Mutations in a minibinder against a Drosophila metaxin protein

A histidine on a target helix stands out at this site, both packing against a binder tyrosine and hydrogen-bonding to it. The target is the Drosophila metaxin glutathione S-transferase domain-containing protein, and the binder is a helical miniprotein of 78 residues. All structures and binding effects here are computed, so they are presumably sensible estimates, but none has been measured.

Target sequence: METDMDVANALGETLGAAESMPEDTLGESLPWPQDVHLYQPPEETQLLLPERASCLAVKTYLRMCRLPYAERQCDNAEFMSPGGRLTKLPLLRLGRHLLTEFVPIVGHVEVTQLSHALSAWLSAEEREDMRSMVTHAENTFTLAELHQCYLQPQNYASHTQPRNGAAHPWPLSSIRRHEKRDQALRLLRVYQWHELDTAAVRAQLQQCCQLLSDKLEQVETETDSQLIASYLYGAQLCELDALVFGHVAAILASQLVSSMLAETVRGYPRLIAHSRRIDEAFYEGKQLAGEQ

Starting binder: GIESRARRLRAKARYLLFLVRETEDSPEQRRRYRYLARKLQRLERQLEEADSEEEYEELYREMADFFRELIRELKRRQ

Here is the predicted structure of the unmutated complex.
Amino acid sequence: METDMDVANALGETLGAAESMPEDTLGESLPWPQDVHLYQPPEETQLLLPERASCLAVKTYLRMCRLPYAERQCDNAEFMSPGGRLTKLPLLRLGRHLLTEFVPIVGHVEVTQLSHALSAWLSAEEREDMRSMVTHAENTFTLAELHQCYLQPQNYASHTQPRNGAAHPWPLSSIRRHEKRDQALRLLRVYQWHELDTAAVRAQLQQCCQLLSDKLEQVETETDSQLIASYLYGAQLCELDALVFGHVAAILASQLVSSMLAETVRGYPRLIAHSRRIDEAFYEGKQLAGEQ
Amino acid sequence: GIESRARRLRAKARYLLFLVRETEDSPEQRRRYRYLARKLQRLERQLEEADSEEEYEELYREMADFFRELIRELKRRQ
């Protein structure tokens, strides 16, 4: 089509140096839509801890990328998919596209938004490692949050049950509570977390937090500066920073009756400091104001 | 190496093809999608059958041209 041979030859000339370029986006980007919306249920009455964490991770990621979006609170956010099935949160509308969950949203930005993507400065090895850590951290935090929201009896009664049915009058409220509980239990069962007690969940969360804390310690040692922002892979941000912030900040701000998650995270001062740096940079400290 | 780069570019192209499907609004756009889908399928088969660095280099170039074609299609649908 156009002068594709000339473009192909230019790419061929740099094949030996291709590892220094951004991940194979080939310099093409799509425009970012004018009306990008992040949908979530009302935070105080309907939003669960795992959903708040994931929504915050996506909002933080988009802010880090300098990609504008508007927040929309909507009683029916979880039913925006065709056919009225439960839709996982966070839900991002990009023109005609609906994207859900952190990893697919990041993947969209990484493919379509070259100049805004966060991972291009990482080496190929670092990027692969970072993406593996994103998957591990997202699973570990989300499963721990779901376990404590659905399988810890005091948290289920005080946090989860009131929120899961709040959008609807009876009997639809009861039906939605069953649907959401069934969905959460299926996920926990897939990863065999449905059988863990709170102590075993704490151990899993501690392992993940320790890995992240060790990563921050390594970066701090290499930079030797408390005044330069130190993130998980260096002085620049990547999507793992947004994910970890979303979960750590949401856990710290949660007021679950059984507070194992927050107590565990508070045992990792480097994670707290990391979240405060991000909160100050992108939210003026407002996400962690209650944590003091 | 060039093989892993070609496979990653194939994955990105598959995602863009999904976006093309999602923006379909007309019979012309449906025919265009079918053409693009068949083209990607052929490239994926060739990638599975390739077993030399020279073959992967050629497939990378073809996939790069196809990736650019998908981006142009999505821009037209804006």

On the binder's first helix, Y15 meets that histidine, target H108, while K12 and L16 rest on target V111. The third helix lies along target L26, E28, L30 and P31. Each step mutates the running best, initially this design.

The first step introduces L19T and I71H, and predicted binding moves sharply downward. Beforehand, binder L19 rests against target H97, and binder I71 against target E28 and L30. The variant cannot be placed reliably, so its contacts are unknown. Polar replacements may weaken hydrophobic packing on both helices at once. Neither is kept.

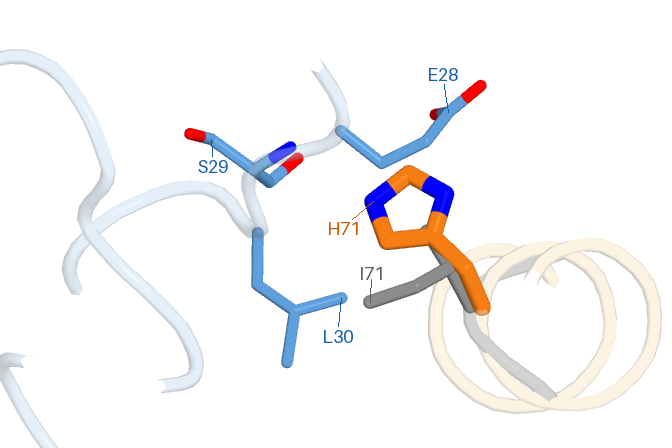
I71H near target E28, S29 and L30, overlaid on the earlier pose, with the old side chain gray, the new one orange and target residues blue. The close-ups each come from a single predicted structure, whose polar contacts are dashed; the text counts only contacts that most of the models share.

With R5V and L9E in the first helix, the binder's modelled hold on the target loosens greatly. In the running best, binder R5 forms a salt bridge with target D24, and binder L9 leans on target L26. No dependable arrangement emerges for the variant. Valine cannot form that bridge, and glutamate is plausibly a poor neighbor for leucine. The starting design stays.

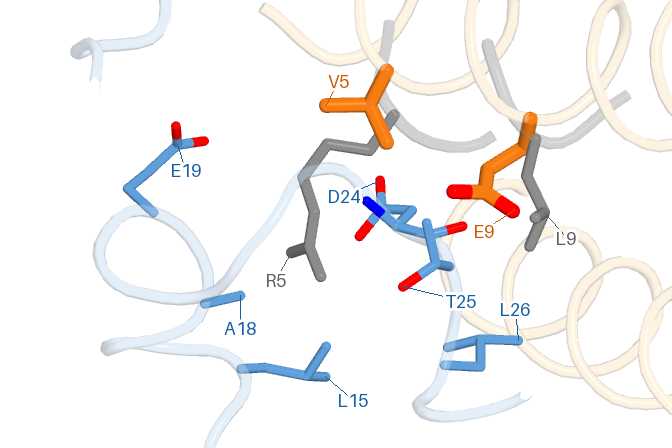
R5V and L9E overlaid on the earlier pose, near target D24, T25 and L26.

With L9M, L19E and F67Y, the binder is expected to bind much less tightly. Binder L9 and third-helix F67 originally share target L26, while binder L19 touches target H97. The new placement is again uncertain. Adding a charge and a hydroxyl to nonpolar contact surfaces may be costly, but the effects cannot be separated, and all are dropped.

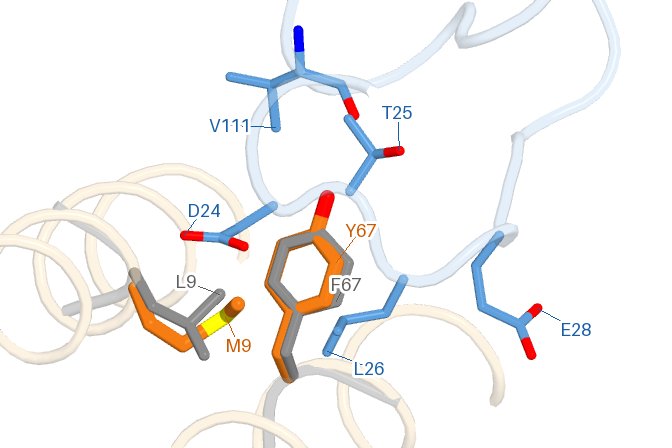
F67Y and L9M overlaid on the earlier pose, near target L26, E28 and V111.

In terms of predicted binding, S4A with R8D is an improvement over the running best. Binder position 4 makes no lasting contact before or after. At position 8, a turn along the first helix, arginine pairs with target E23, whereas aspartate pairs with target R127. Binder L19 also gains contact with target H108, and binder L9 leaves target L26. The new salt bridge is a likely contributor, though R8D is not tested alone. Both mutations carry forward.

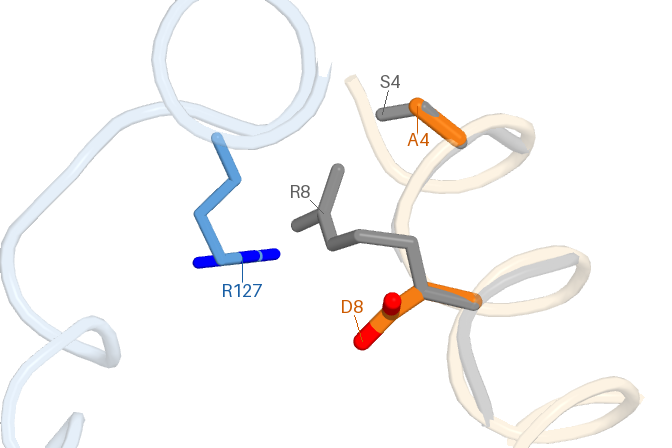
R8D and S4A with target R127, the old binder overlaid on the new pose.

If we introduce A6V and D8E, the prediction is tighter binding. Neither residue at binder position 6 steadily touches the target. Where binder D8 bridges to target R127, E8 lies against that arginine and bridges to target R131 as well, and the binder shifts. The longer acid may reach the arginines more easily in this pose. This variant becomes the running best.

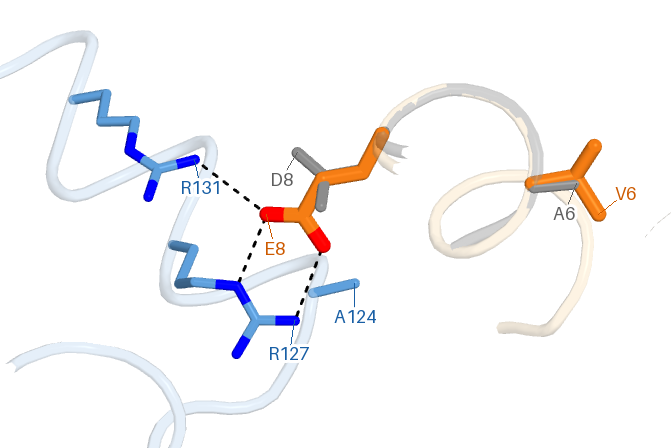
D8E and A6V near target A124, R127 and R131, the old binder overlaid on the new pose.

L19T with L74V is a large predicted loss for binding. Binder L19 sits against target H97, which threonine only grazes, while third-helix V74 keeps leucine's contact with target L30. The binder moves, bringing its G1 and A4 to target E125 and its K75 to target L30, but taking its I71 off target E28. Shorter side chains may fill the interface less well. Both are discarded.

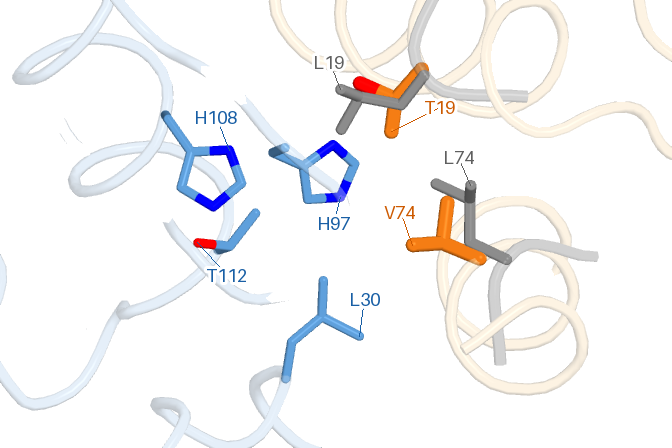
L19T and L74V with target L30, H97, H108 and T112.

For R5E, L19R and F67W together, the direction of computed binding is steeply downward. Binder R5 by now only brushes target T3 and A124. Glutamate there hydrogen-bonds to the target's A124 backbone and bridges to its R127, though close to its acidic E125. Binder R19 retains contact with target H97, and W67 adds target L26 to phenylalanine's contact with target L114. The pose shifts, and these added contacts do not explain the loss. A charge at position 19 or extra bulk at 67 may fit poorly. The running best stands.

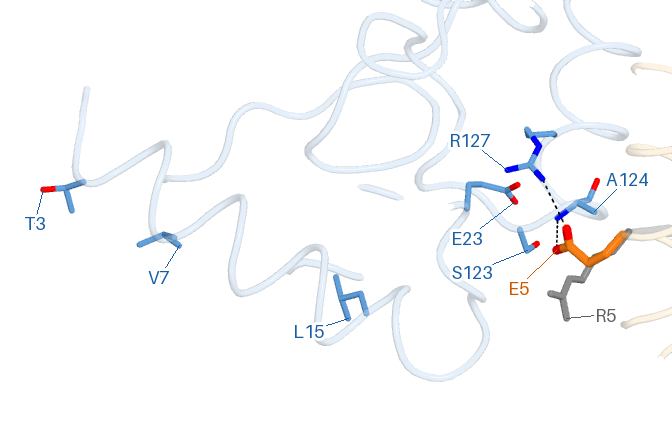
R5E among target T3, E23, S123, A124 and R127.

With A13N alone, the predicted hold on the target tightens. This first-helix position has no stable target contact as either alanine or asparagine. The binder repositions, and its G1 backbone gains a hydrogen bond to target E125. That bond also appears in the two preceding rejected variants, so the contacts leave this presumably indirect benefit unexplained. A13N is retained.

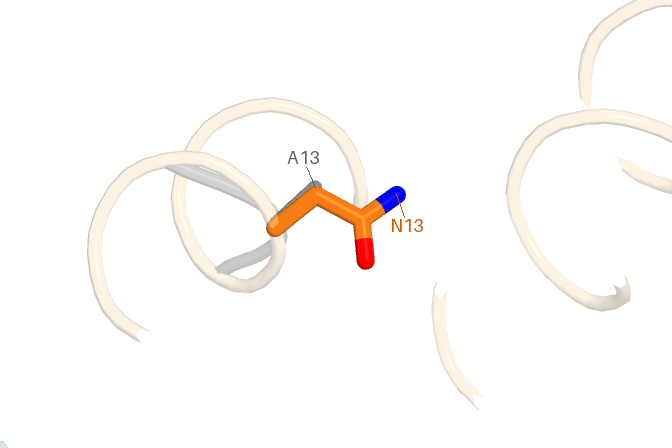
A13N, with no target residue near enough to be drawn.

With R5E, E8D and A11R, the binder is expected to bind more tightly. Binder R5 only skims target E23 and A124, whereas E5 nestles against A124, hydrogen-bonds to its backbone and bridges to target R127. Binder D8 keeps the bridges to target R127 and R131 and adds packing with A124. Binder R11 reaches target R131, where alanine had no steady contact, and binder L19 regains target H108.

Some like charges also come close: binder E5 to target E125, binder R11 to target R131, and binder K12 to target R127. The pairing of acids with arginines plausibly outweighs these repulsions. All three mutations are kept, which suggests that R5E was not the main problem in its earlier combination.

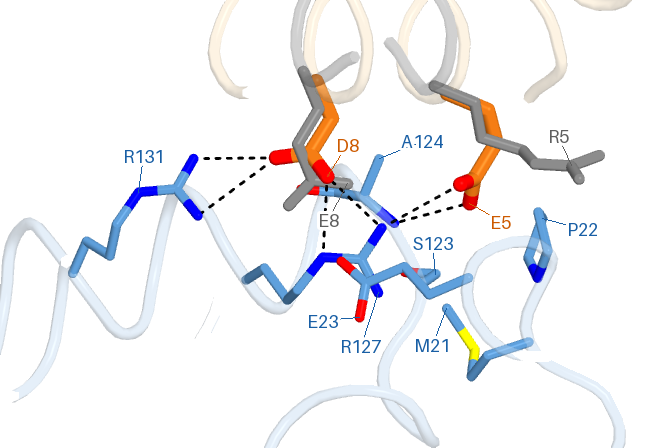
E8D and R5E near target E23, A124, R127 and R131.

In terms of modelled binding, L19A with A64L is a long step backward from the running best. Before the change, binder L19 presses on target H108, and third-helix A64 lightly touches target L26. The variant has no trustworthy pose. Alanine may leave a gap at position 19, or leucine may crowd position 64. Neither is adopted.

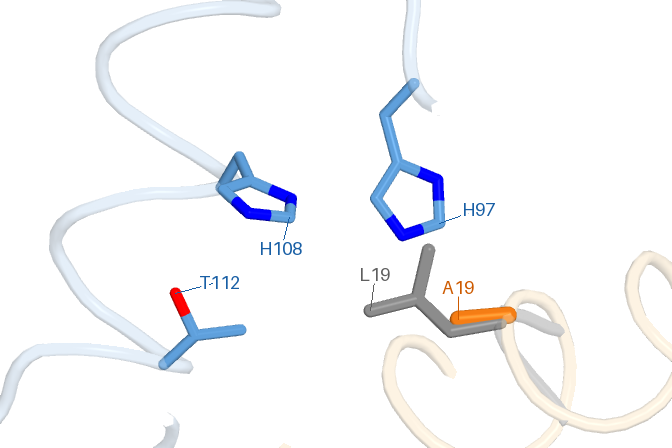
L19A overlaid on the earlier pose, near target H97, H108 and T112.

If we introduce F18Y, R34E and E57R, predicted binding stays about level. Binder positions 18 and 34, on the first and second helices, have no persistent target contact in either form. On the third helix, R57 reaches target E13 and A17, where glutamate had no steady partner, but this brings no evident benefit. The running best is unchanged.

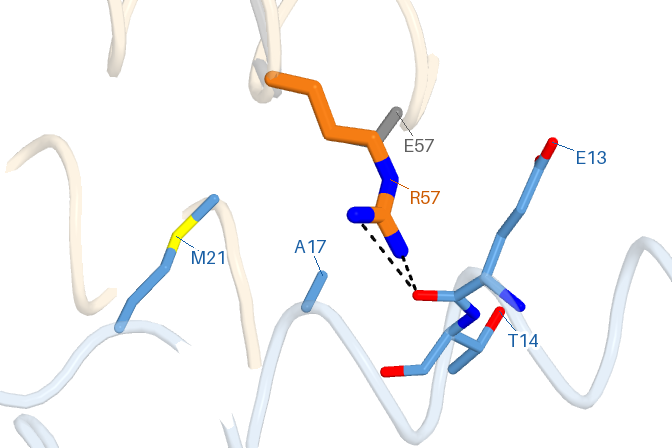
E57R near target E13, T14, A17 and M21, the old binder overlaid on the new pose.

The combination of E5L, L19I and Y60Q is a large loss for computed binding. Binder L5 still touches target A124 but lacks glutamate's hydrogen bond and its bridge to target R127. Binder I19 lies against target H97 instead of H108. Third-helix Q60 gives up tyrosine's faint contacts with target P22, T25 and L26. Binder D8 and T23 also lose packing with target A124 and R96, respectively. Lost polar bonds and altered packing may both matter, and the set is rejected.

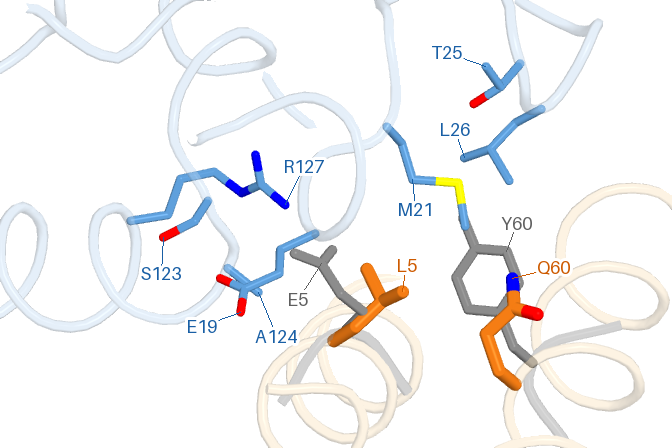
E5L and Y60Q with target T25, L26, A124 and R127.

D8Q and F67W together send predicted binding far downward. Binder Q8 hydrogen-bonds to target R127 and the A124 backbone, but loses aspartate's salt bridges to target R127 and R131. Binder W67 keeps phenylalanine's contacts with target L26 and L114 and adds E28, while binder R11 trades packing on target R131 for a bridge to target E128. A neutral amide may be a poor substitute for an acid between arginines, although tryptophan could also be responsible. Neither is carried forward.

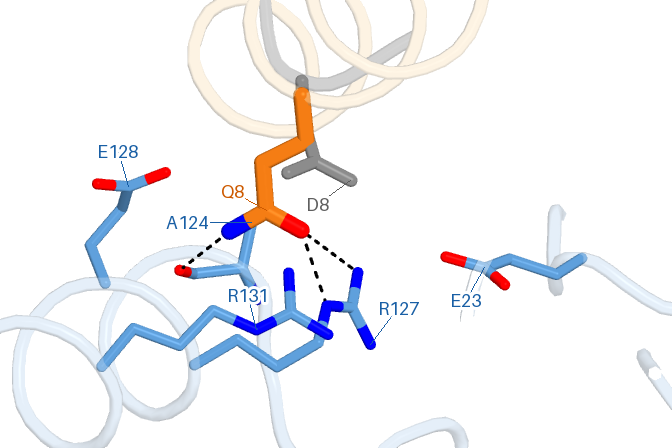
D8Q near target A124, R127, E128 and R131.

With R21K and E57R, the binder's expected hold is essentially unchanged. First-helix position 21 makes no steady target contact with either side chain. Binder position 57 goes from no steady contact to a glancing one with target E19, probably too marginal to matter. These mutations are left out.

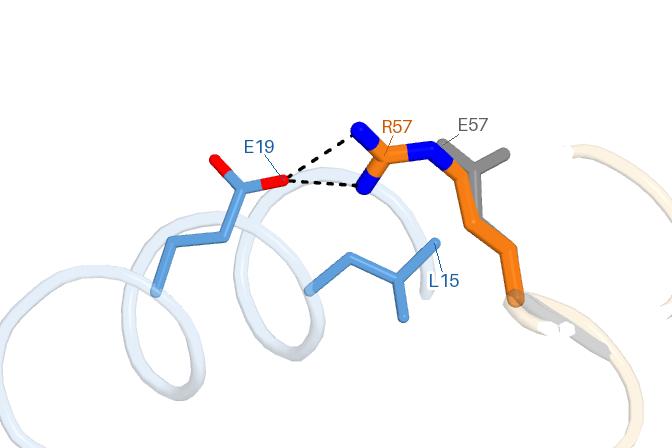
E57R near target L15 and E19, the old binder overlaid on the new pose.

The best design overall carries S4A, R5E, A6V, R8D, A11R and A13N. It is predicted to bind far better than the starting design, with a confidently modelled interface.

Final binder: GIEAEVRDLRRKNRYLLFLVRETEDSPEQRRRYRYLARKLQRLERQLEEADSEEEYEELYREMADFFRELIRELKRRQ

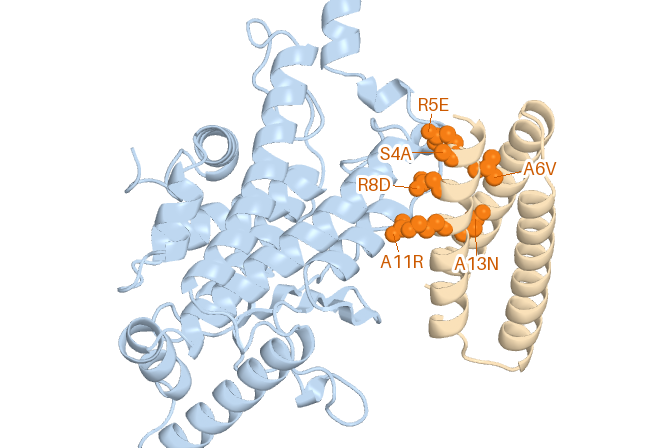
The final complex, with the target pale blue, the binder pale orange and side chains that differ from the start as orange spheres.

Against this target, the predictions favor acids at binder positions 5 and 8, facing target R127 and, from position 8, R131. Both aspartate and glutamate at position 8 appear in improved designs. Asparagine is favored at binder position 13 despite having no steady contact. Binder Y15 and L16 at the target's H108 and V111 patch, and binder D25 at target R96, are present in both the starting and final interfaces, although they are never varied.

The predictions also favor keeping binder L19 beside target H97 and H108, and nonpolar binder L9, F67, I71 and L74 along target L26 and L30. Every variant that replaces L19 or F67 fares far worse, always in company with other mutations. With that caveat, the changes to avoid are replacing L19, enlarging F67, making the nonpolar contacts smaller or more polar, and neutralizing the acids that face the target's arginines.